The target is a diadenosine tetraphosphate (Ap4A) hydrolase from Actinoplanes, with the sequence MRADGAGDDGCRWCGDRRDETEFGLRVWSGRVTDTYVPRRSFVRGYAIVVWRGRHVVEPIDLSPVESDLYHREVLTVARAIRDCFRPAKLNYLTLGDRRSHLHTHVAARYPDDVGGSGPLPAGEPPVLAEETWRADAAAVKILLS

The starting design is a helical minibinder of 69 residues: SDSDLSARVAKGLKERFKETKDNLTIEKIERVTREVEKLKKKAPGDSAVQALLEEILKMLKEFKEELEQ

Folding the sequences together gives this model.
């Protein structure tokens, strides 16, 4: 657990909550999370739900109230993605091996997507066409408004 | 295909607003209208997506008029 350090100075997501960064577009500020649609994705219909506030690494380090709110907000984002993109399935991933600040990926899955019958690939996803990325982010933002 | 998925996204927006109509306020409709207008400016010009976003704007205007009665 050494990738992004600890605290505000070493963890980008502790402090940087701009609406647009080189990473992605913020589409929702919930009670306890900020949701971003990243510039890079293997699929359309992908968002990252990022815990807001103090640096928390493990979901078990949230209080019960924080944990309930966090999970509810992940599901709120997931419903927006399902309603917009009408995928065959959703994937929910809370990992943290590269960035330790608590976050959950929500990804639409389609029968013929690059993951096939398994998970989406490891590694760096490709850059979405800019107009597609901005339109998808706006659509998700609108549904979460 | 990407164009099929883009059209499905616009349809999903329209259906979601119809389903949540009772929870809409004037302020929320105005905010969402501004976001849809931004999306129209950034979408490809003469596309099925443009037409569908215009339908969404018309529906939002109708909802606003109902609430103002």
């Amino acid at each position: 657990m050494r990738a992004d350090g600890a605290g505000d100075d070493g963890c980008r997501w502790c402090g940087d909550r701009r609406d647009e960064t080189e990473f992605g577009l913020r589409v929702w500020s919930g009670r306890v999370t900020d949701t971003y649609v990243p510039r890079r994705s293997f699929v359309r219909g992908y968002a990252i739900v990022v815990w807001r506030g103090r640096h928390v690494v493990e979901p078990i380090d949230l209080s019960p109230v924080e944990s309930d709110l966090y999970h509810r907000e992940v599901l709120t984002v997931a419903r927006a993605i399902r309603d917009c993109f009408r995928p065959a399935k959703l994937n929910y991933l809370t990992l943290g091996d590269r960035r330790s600040h608590l976050h959950t990926h929500v990804a639409a899955r389609y029968p013929d997507d690059v993951g096939g019958s398994g998970p989406l690939p490891a590694g760096e996803p490709p850059v979405l066409a800019e107009e597609t990325w901005r339109a998808d982010a706006a659509a998700v933002k609108i549904l979460l408004s | 295909s990407d164009s099929d998925l883009s059209a499905r996204v616009a349809k999903g927006l329209k259906e979601r607003f119809k389903e949540t109509k009772d929870n809409l306020t004037i302020e929320k409709i105005e905010r969402v209208t501004r976001e849809v207008e931004k999306l129209k400016k950034k979408a490809p010009g003469d596309s099925a997506v443009q037409a569908l976003l215009e339908e969404i704007l018309k529906m939002l205007k109708e909802f606003k008029e109902e609430l103002e009665q």

The site on the target comprises a helix end and loop from Asp83 to Arg86, the C-terminal stretch from Glu131 to Ser145, and the loop residues Arg44 and Tyr110. All structures and binding changes described here are computed predictions, not experimental observations.

Each step makes one or more replacements in the template, the best design so far, and is judged against it. The first template is the starting design, which has no reliable placement on the target. Target residues appear in three-letter form (Cys84), while binder residues are spelled out (glycine 12).

Step 1 changes arginine 16 to leucine in helix 1, where no contacts can yet be assigned. The variant is a poorer predicted binder and is dropped. It too lacks a reliable placement, so there is no structural explanation.

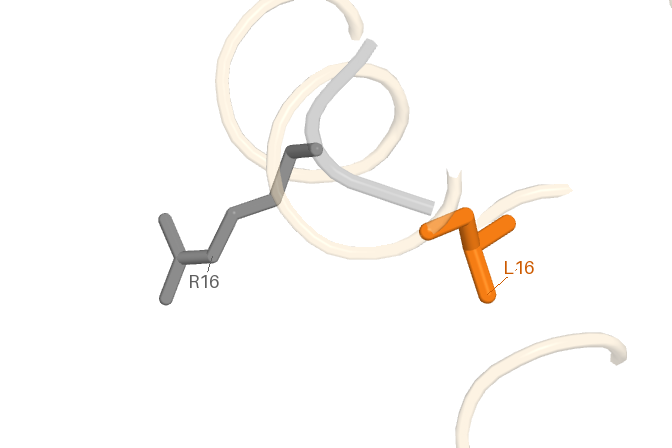
Arginine 16 to leucine, with the old binder overlaid on the new pose and no target residue near enough to draw; close-ups show old side chains in gray, new ones in orange and target residues in blue. Here and below, any dashes link polar atoms that lie close in one sampled model; the text counts only contacts that most of the models share.

Step 2 changes threonine 33 to isoleucine and leucine 39 to isoleucine, both in helix 2 and without assignable partners. Predicted binding is essentially unchanged, and the template stays. With the placement still uncertain, this says little about either position.

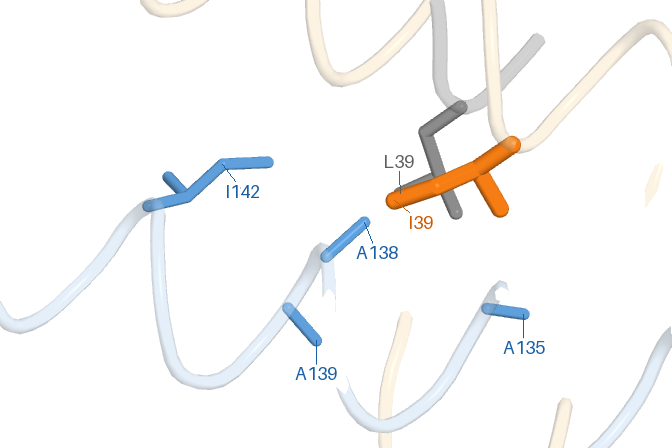
Leucine 39 to isoleucine, with target Ala135, Ala138, Ala139 and Ile142.

Step 3 changes glycine 12 to asparagine in helix 1, again with no known prior contacts. The predicted effect is strongly positive, and the variant becomes the template. The binder now has a defined position, with the asparagine resting against Cys84 and hydrogen bonding to its backbone. Helix ends often expose unpaired backbone groups, and an amide that satisfies one probably helps fix the binder in place, as glycine has no side chain to do.

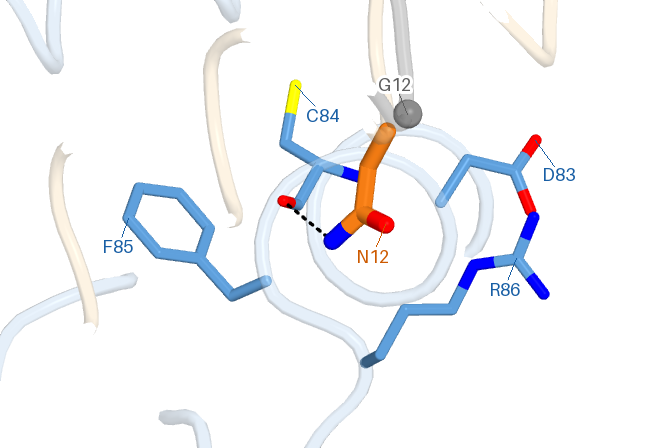
Glycine 12 to asparagine, with target Asp83, Cys84, Phe85 and Arg86.

Step 4 changes valine 32 to threonine and glutamate 35 to aspartate in helix 2. The valine lies against Ser145, and the glutamate packs and forms a salt bridge with Lys141. The pair is computed to be unfavorable and is discarded. Both new residues only graze the target's C-terminal end. The shorter aspartate apparently cannot reach Lys141, though either replacement could carry the cost.

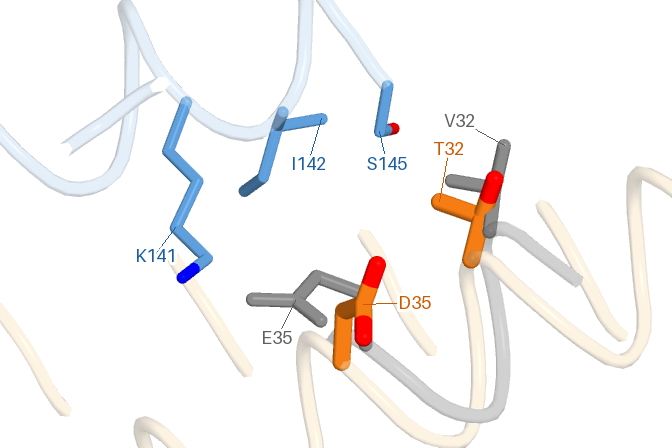
Valine 32 to threonine and glutamate 35 to aspartate, with target Lys141, Ile142 and Ser145.

Step 5 changes aspartate 2 to glutamate, leucine 5 to methionine and leucine 13 to isoleucine in helix 1, and leucine 52 to valine in helix 3. Aspartate 2 forms a salt bridge and a backbone hydrogen bond with Arg44. Leucine 5 contacts Arg44 and Phe85, leucine 13 contacts Ala139 and Leu143, and leucine 52 skims Ala135 and Ala139. The predicted effect is neutral, so none is kept. The glutamate trades the salt bridge for a hydrogen bond to Thr132, the methionine exchanges Phe85 for Tyr110, the isoleucine adds Cys84, and the valine loses touch. Gains and losses may cancel.

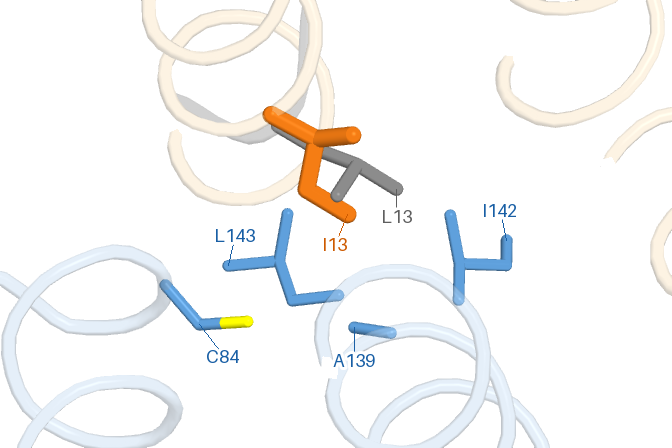
Leucine 13 to isoleucine, with target Cys84, Ala139, Ile142 and Leu143.

Step 6 changes asparagine 12 to alanine and leucine 52 to glutamate. The asparagine is bonded to the Cys84 backbone, while the leucine is peripheral. This is expected to reduce affinity greatly, and the template stands. The binder shifts, alanine meets Asp83 and Leu143, and the glutamate finds no partner. The lost hydrogen bond is a plausible cause, but a new charge near a nonpolar surface may contribute.

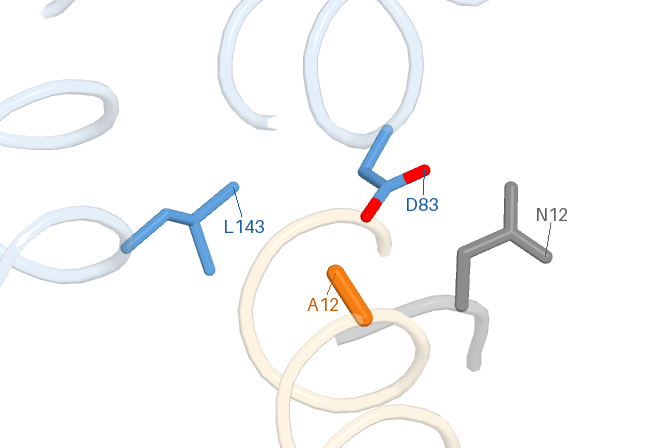
Asparagine 12 to alanine, with target Asp83 and Leu143 and the old binder overlaid on the new pose.

Step 7 changes asparagine 12 to serine, at the same Cys84 contact, and leucine 53 to lysine, where helix 3 brushes Ala138 and Ile142. The result is a much poorer predicted binder and is set aside. Serine still hydrogen bonds to the backbone of Asp83 and Cys84, while the lysine makes no lasting contact and binder arginine 16 stops packing on Asp83. Either a hydrogen bond alone is insufficient at position 12, or the lysine disrupts packing among the binder's helices.

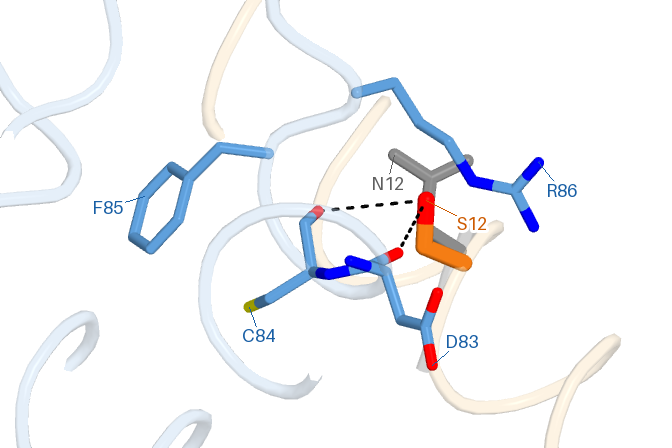
Asparagine 12 to serine, with target Asp83, Cys84, Phe85 and Arg86.

Step 8 changes asparagine 12 to isoleucine, again at Cys84, and alanine 48 to glutamate, where helix 3 lightly meets Glu131. The predicted effect is negative, and neither is retained. Isoleucine lies against Asp83 and Leu143 but cannot make the side-chain hydrogen bond. The glutamate gains a backbone hydrogen bond with Glu131, yet brings two negative charges together. Both replacements may cost something.

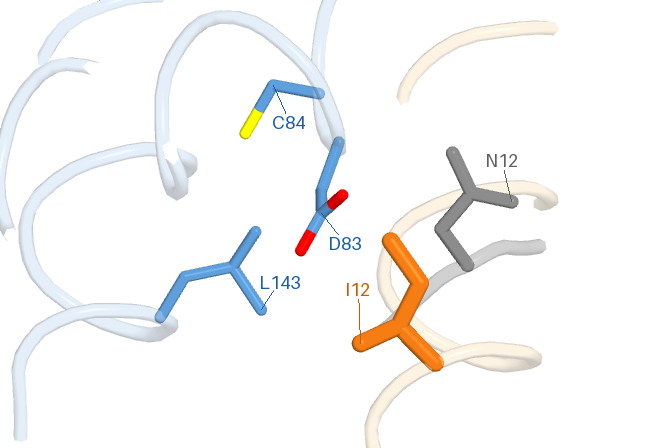
Asparagine 12 to isoleucine, with target Asp83, Cys84 and Leu143 and the old binder overlaid on the new pose.

Step 9 changes glutamate 19 to aspartate in helix 1 and valine 49 to glutamine in helix 3. The glutamate grazes Arg86, and the valine sits against Arg134 and Ala135. Computed binding hardly moves, and the template remains. The aspartate loses contact and the glutamine only brushes Ala135, suggesting that these edge contacts contribute little.

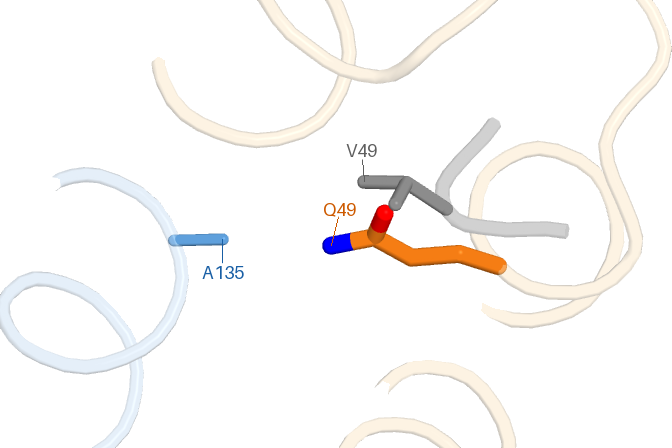
Valine 49 to glutamine, with target Ala135 and the old binder overlaid on the new pose.

Step 10 changes leucine 5 to methionine and leucine 13 to isoleucine, which start against Arg44 and Phe85, and Ala139 and Leu143, respectively. Together they are expected to enhance affinity, and both enter the template. Flexible methionine contacts Arg44 and Tyr110, branched isoleucine adds Cys84 to its partners, and asparagine 12 now also touches Arg86. A closer nonpolar fit is the likely reason. In step 5, the replacements at positions 2 and 52 apparently masked this benefit.

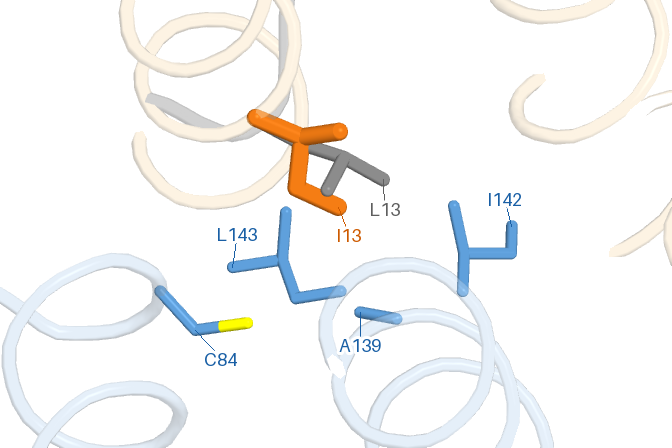
Leucine 13 to isoleucine, with target Cys84, Ala139, Ile142 and Leu143.

Step 11 changes methionine 5 to tyrosine and leucine 39 to tryptophan. The methionine touches Arg44 and Tyr110, and the leucine touches Ala138 and Lys141. The aromatic pair is computed to be unfavorable and is not kept. Tyrosine meets Arg44 and Phe85, and tryptophan extends to Leu25 and Ala137, but binder aspartate 2 and serine 6 lose their bonds to Arg44. The added bulk may displace the start of helix 1.

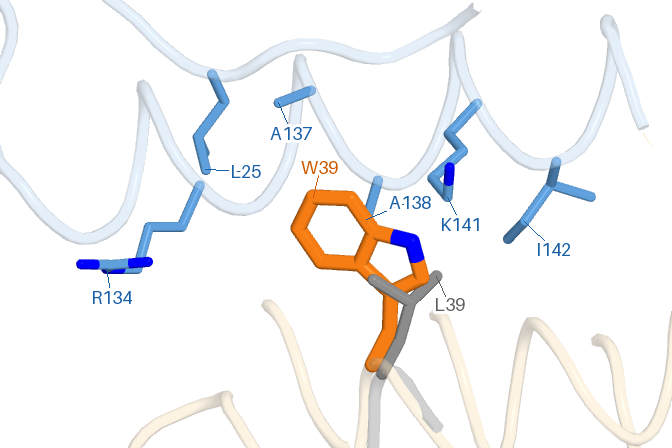
Leucine 39 to tryptophan, with target Leu25, Arg134, Ala137, Ala138, Lys141 and Ile142.

Step 12 changes glutamate 15 to glutamine and phenylalanine 17 to arginine in helix 1. The glutamate forms a salt bridge with Arg86, and the phenylalanine covers Ile142 and Leu143. The predicted effect is strongly negative, so the template stays. The binder can no longer be placed reliably. Removing an ion pair and putting a charge against a hydrophobic patch could each be responsible.

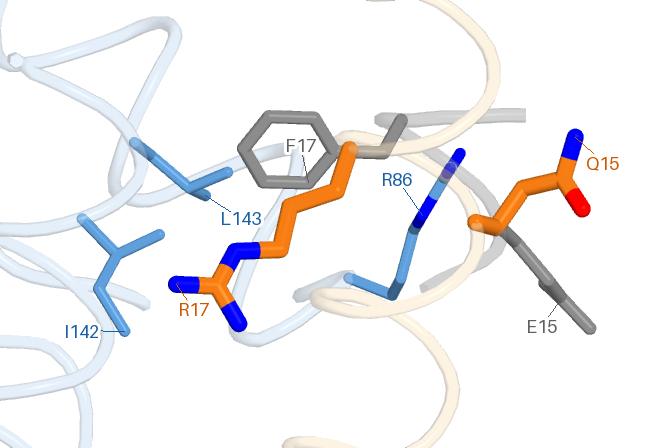
Glutamate 15 to glutamine and phenylalanine 17 to arginine, with target Arg86, Ile142 and Leu143.

Step 13 changes valine 32 to isoleucine, beside Ser145, and glutamate 54 to aspartate, at a helix 3 position with no persistent contact. The variant is a comparable predicted binder and is not adopted. Isoleucine only skims Ile142 and Ser145, and the aspartate stays clear of the target, consistent with conservative replacements outside the core of the interface.

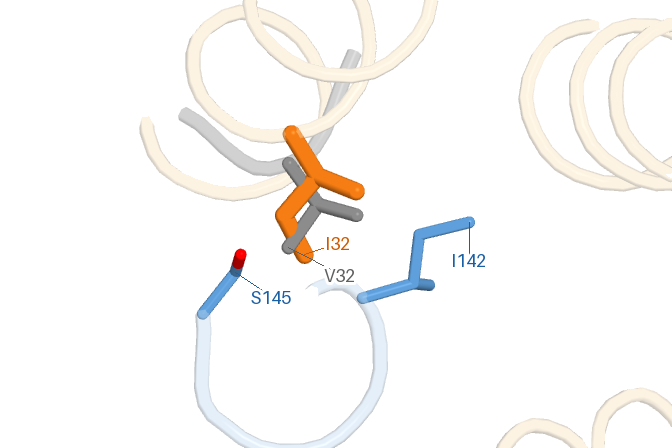
Valine 32 to isoleucine, with target Ile142 and Ser145.

Step 14 changes aspartate 2 to valine, arginine 16 to lysine, lysine 42 to leucine and alanine 43 to histidine. The aspartate pairs with Arg44, while the arginine pairs with Asp83 and touches Leu143. Positions 42 and 43, ending helix 2 and starting the next loop, make no regular contact. The set is computed to be favorable and becomes the template. Valine gives up the salt bridge but keeps the backbone hydrogen bond, and lysine preserves the arginine's contacts. Leucine now packs against Arg134 and Ala135, and histidine against Ala135. This added coverage may explain the gain, although no replacement is tested alone.

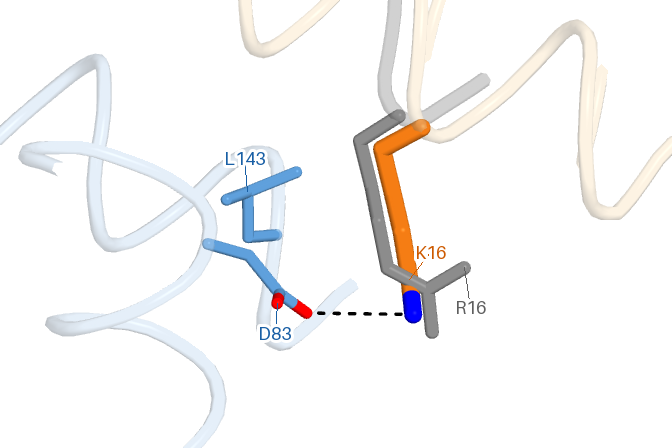
Arginine 16 to lysine, with target Asp83 and Leu143.

Step 15 changes serine 6 to aspartate in helix 1 and glutamate 35 to asparagine in helix 2. The serine hydrogen bonds to Arg44, and the glutamate now rests on Lys141 and Ile142. The variant is a better predicted binder, and both replacements carry forward. Aspartate forms a salt bridge with Arg44, despite the nearby negative charge of Asp136. Asparagine keeps Ile142 and hydrogen bonds to Ser145. Either new polar interaction could supply the benefit.

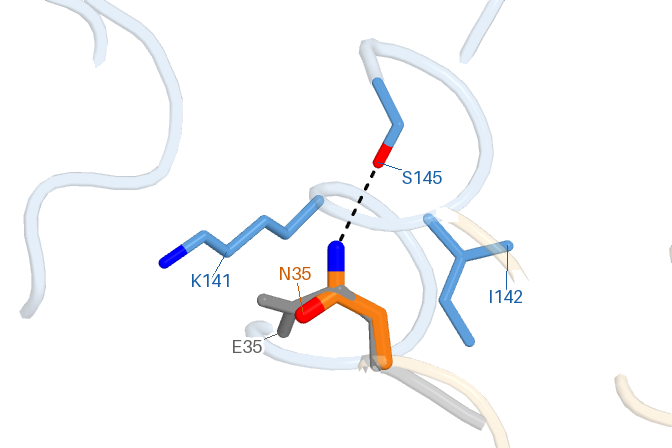
Glutamate 35 to asparagine, with target Lys141, Ile142 and Ser145.

Step 16 changes only asparagine 12 to glutamine, where the asparagine bonds to the Cys84 backbone and touches Arg86. This is expected to reduce affinity sharply, and asparagine stays. Glutamine contacts Cys84 and Arg86 but loses the hydrogen bond. Its amide is the same, so the extra methylene probably carries that group out of position.

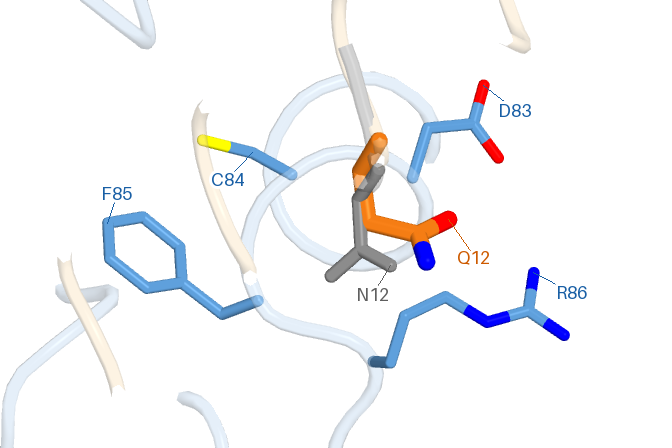
Asparagine 12 to glutamine, with target Asp83, Cys84, Phe85 and Arg86.

Step 17 changes leucine 39 to isoleucine. In this template the leucine nestles among Ala135, Ala138, Ala139 and Ile142. The predicted effect is large and negative, so leucine is retained. Isoleucine contacts only Lys141, and binder methionine 5, valine 9 and asparagine 35 also lose contacts. Branching next to the backbone seems to fit poorly against this alanine-lined surface. The same replacement may have gone unnoticed in step 2 because there was no defined interface to disturb.

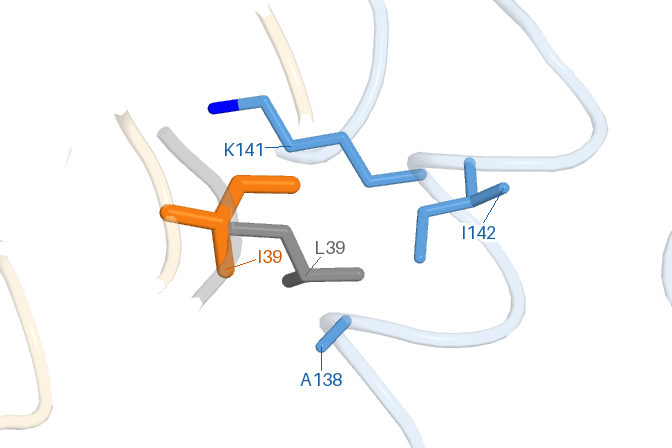
Leucine 39 to isoleucine, with target Ala138, Lys141 and Ile142 and the old binder overlaid on the new pose.

Step 18 changes arginine 34 to lysine, at a helix 2 position with no lasting target contact. Predicted affinity is about the same, and the template is unchanged. The lysine keeps the charge and likewise stays off the interface.

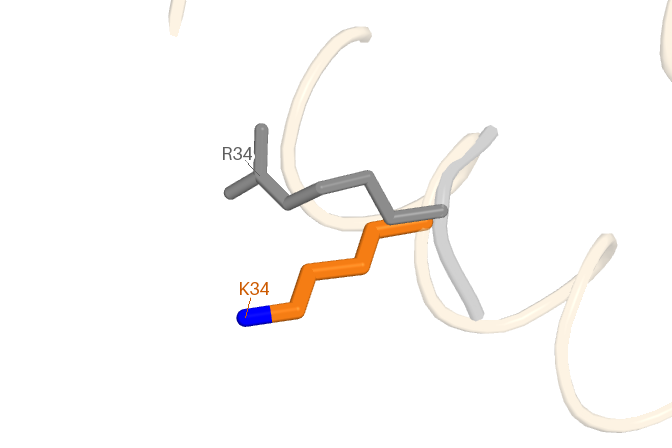
Arginine 34 to lysine, with no target residue near enough to draw.

The best design is the template from step 15, a far better predicted binder than the start, with a confidently modelled interface: SVSDMDARVAKNIKEKFKETKDNLTIEKIERVTRNVEKLKKLHPGDSAVQALLEEILKMLKEFKEELEQ

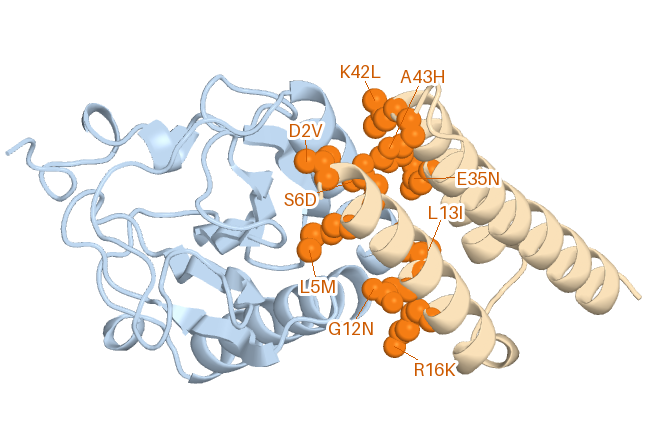
The whole final complex, with the target in pale blue, the binder in pale orange and side chains that differ from the start as orange spheres.

The predictions favor an interface carried by helices 1 and 2. The clearest preferences are for asparagine at binder position 12, bonded to the Cys84 backbone, and leucine at 39, fitted among Ala135, Ala138, Ala139 and Ile142. Nonpolar side chains fill out the contact: methionine 5 and valine 9 around Phe85, isoleucine 13, phenylalanine 17 and valine 36 around Ile142, and leucine 42 at Arg134 and Ala135. At the rim, the favored design offers an acid at 6 to Arg44, a base at 16 to Asp83, and an amide at 35 to Ser145.

The predictions argue against lengthening the side chain at 12 or branching it next to the backbone at 39. Less certainly, since these replacements come in pairs, they disfavor small or nonpolar residues at 12, large aromatics at 5 and 39, and losing the acid at 15 along with the hydrophobic ring at 17. Near this site's center, even a replacement that preserves chemistry can lose much predicted affinity if it alters length or shape.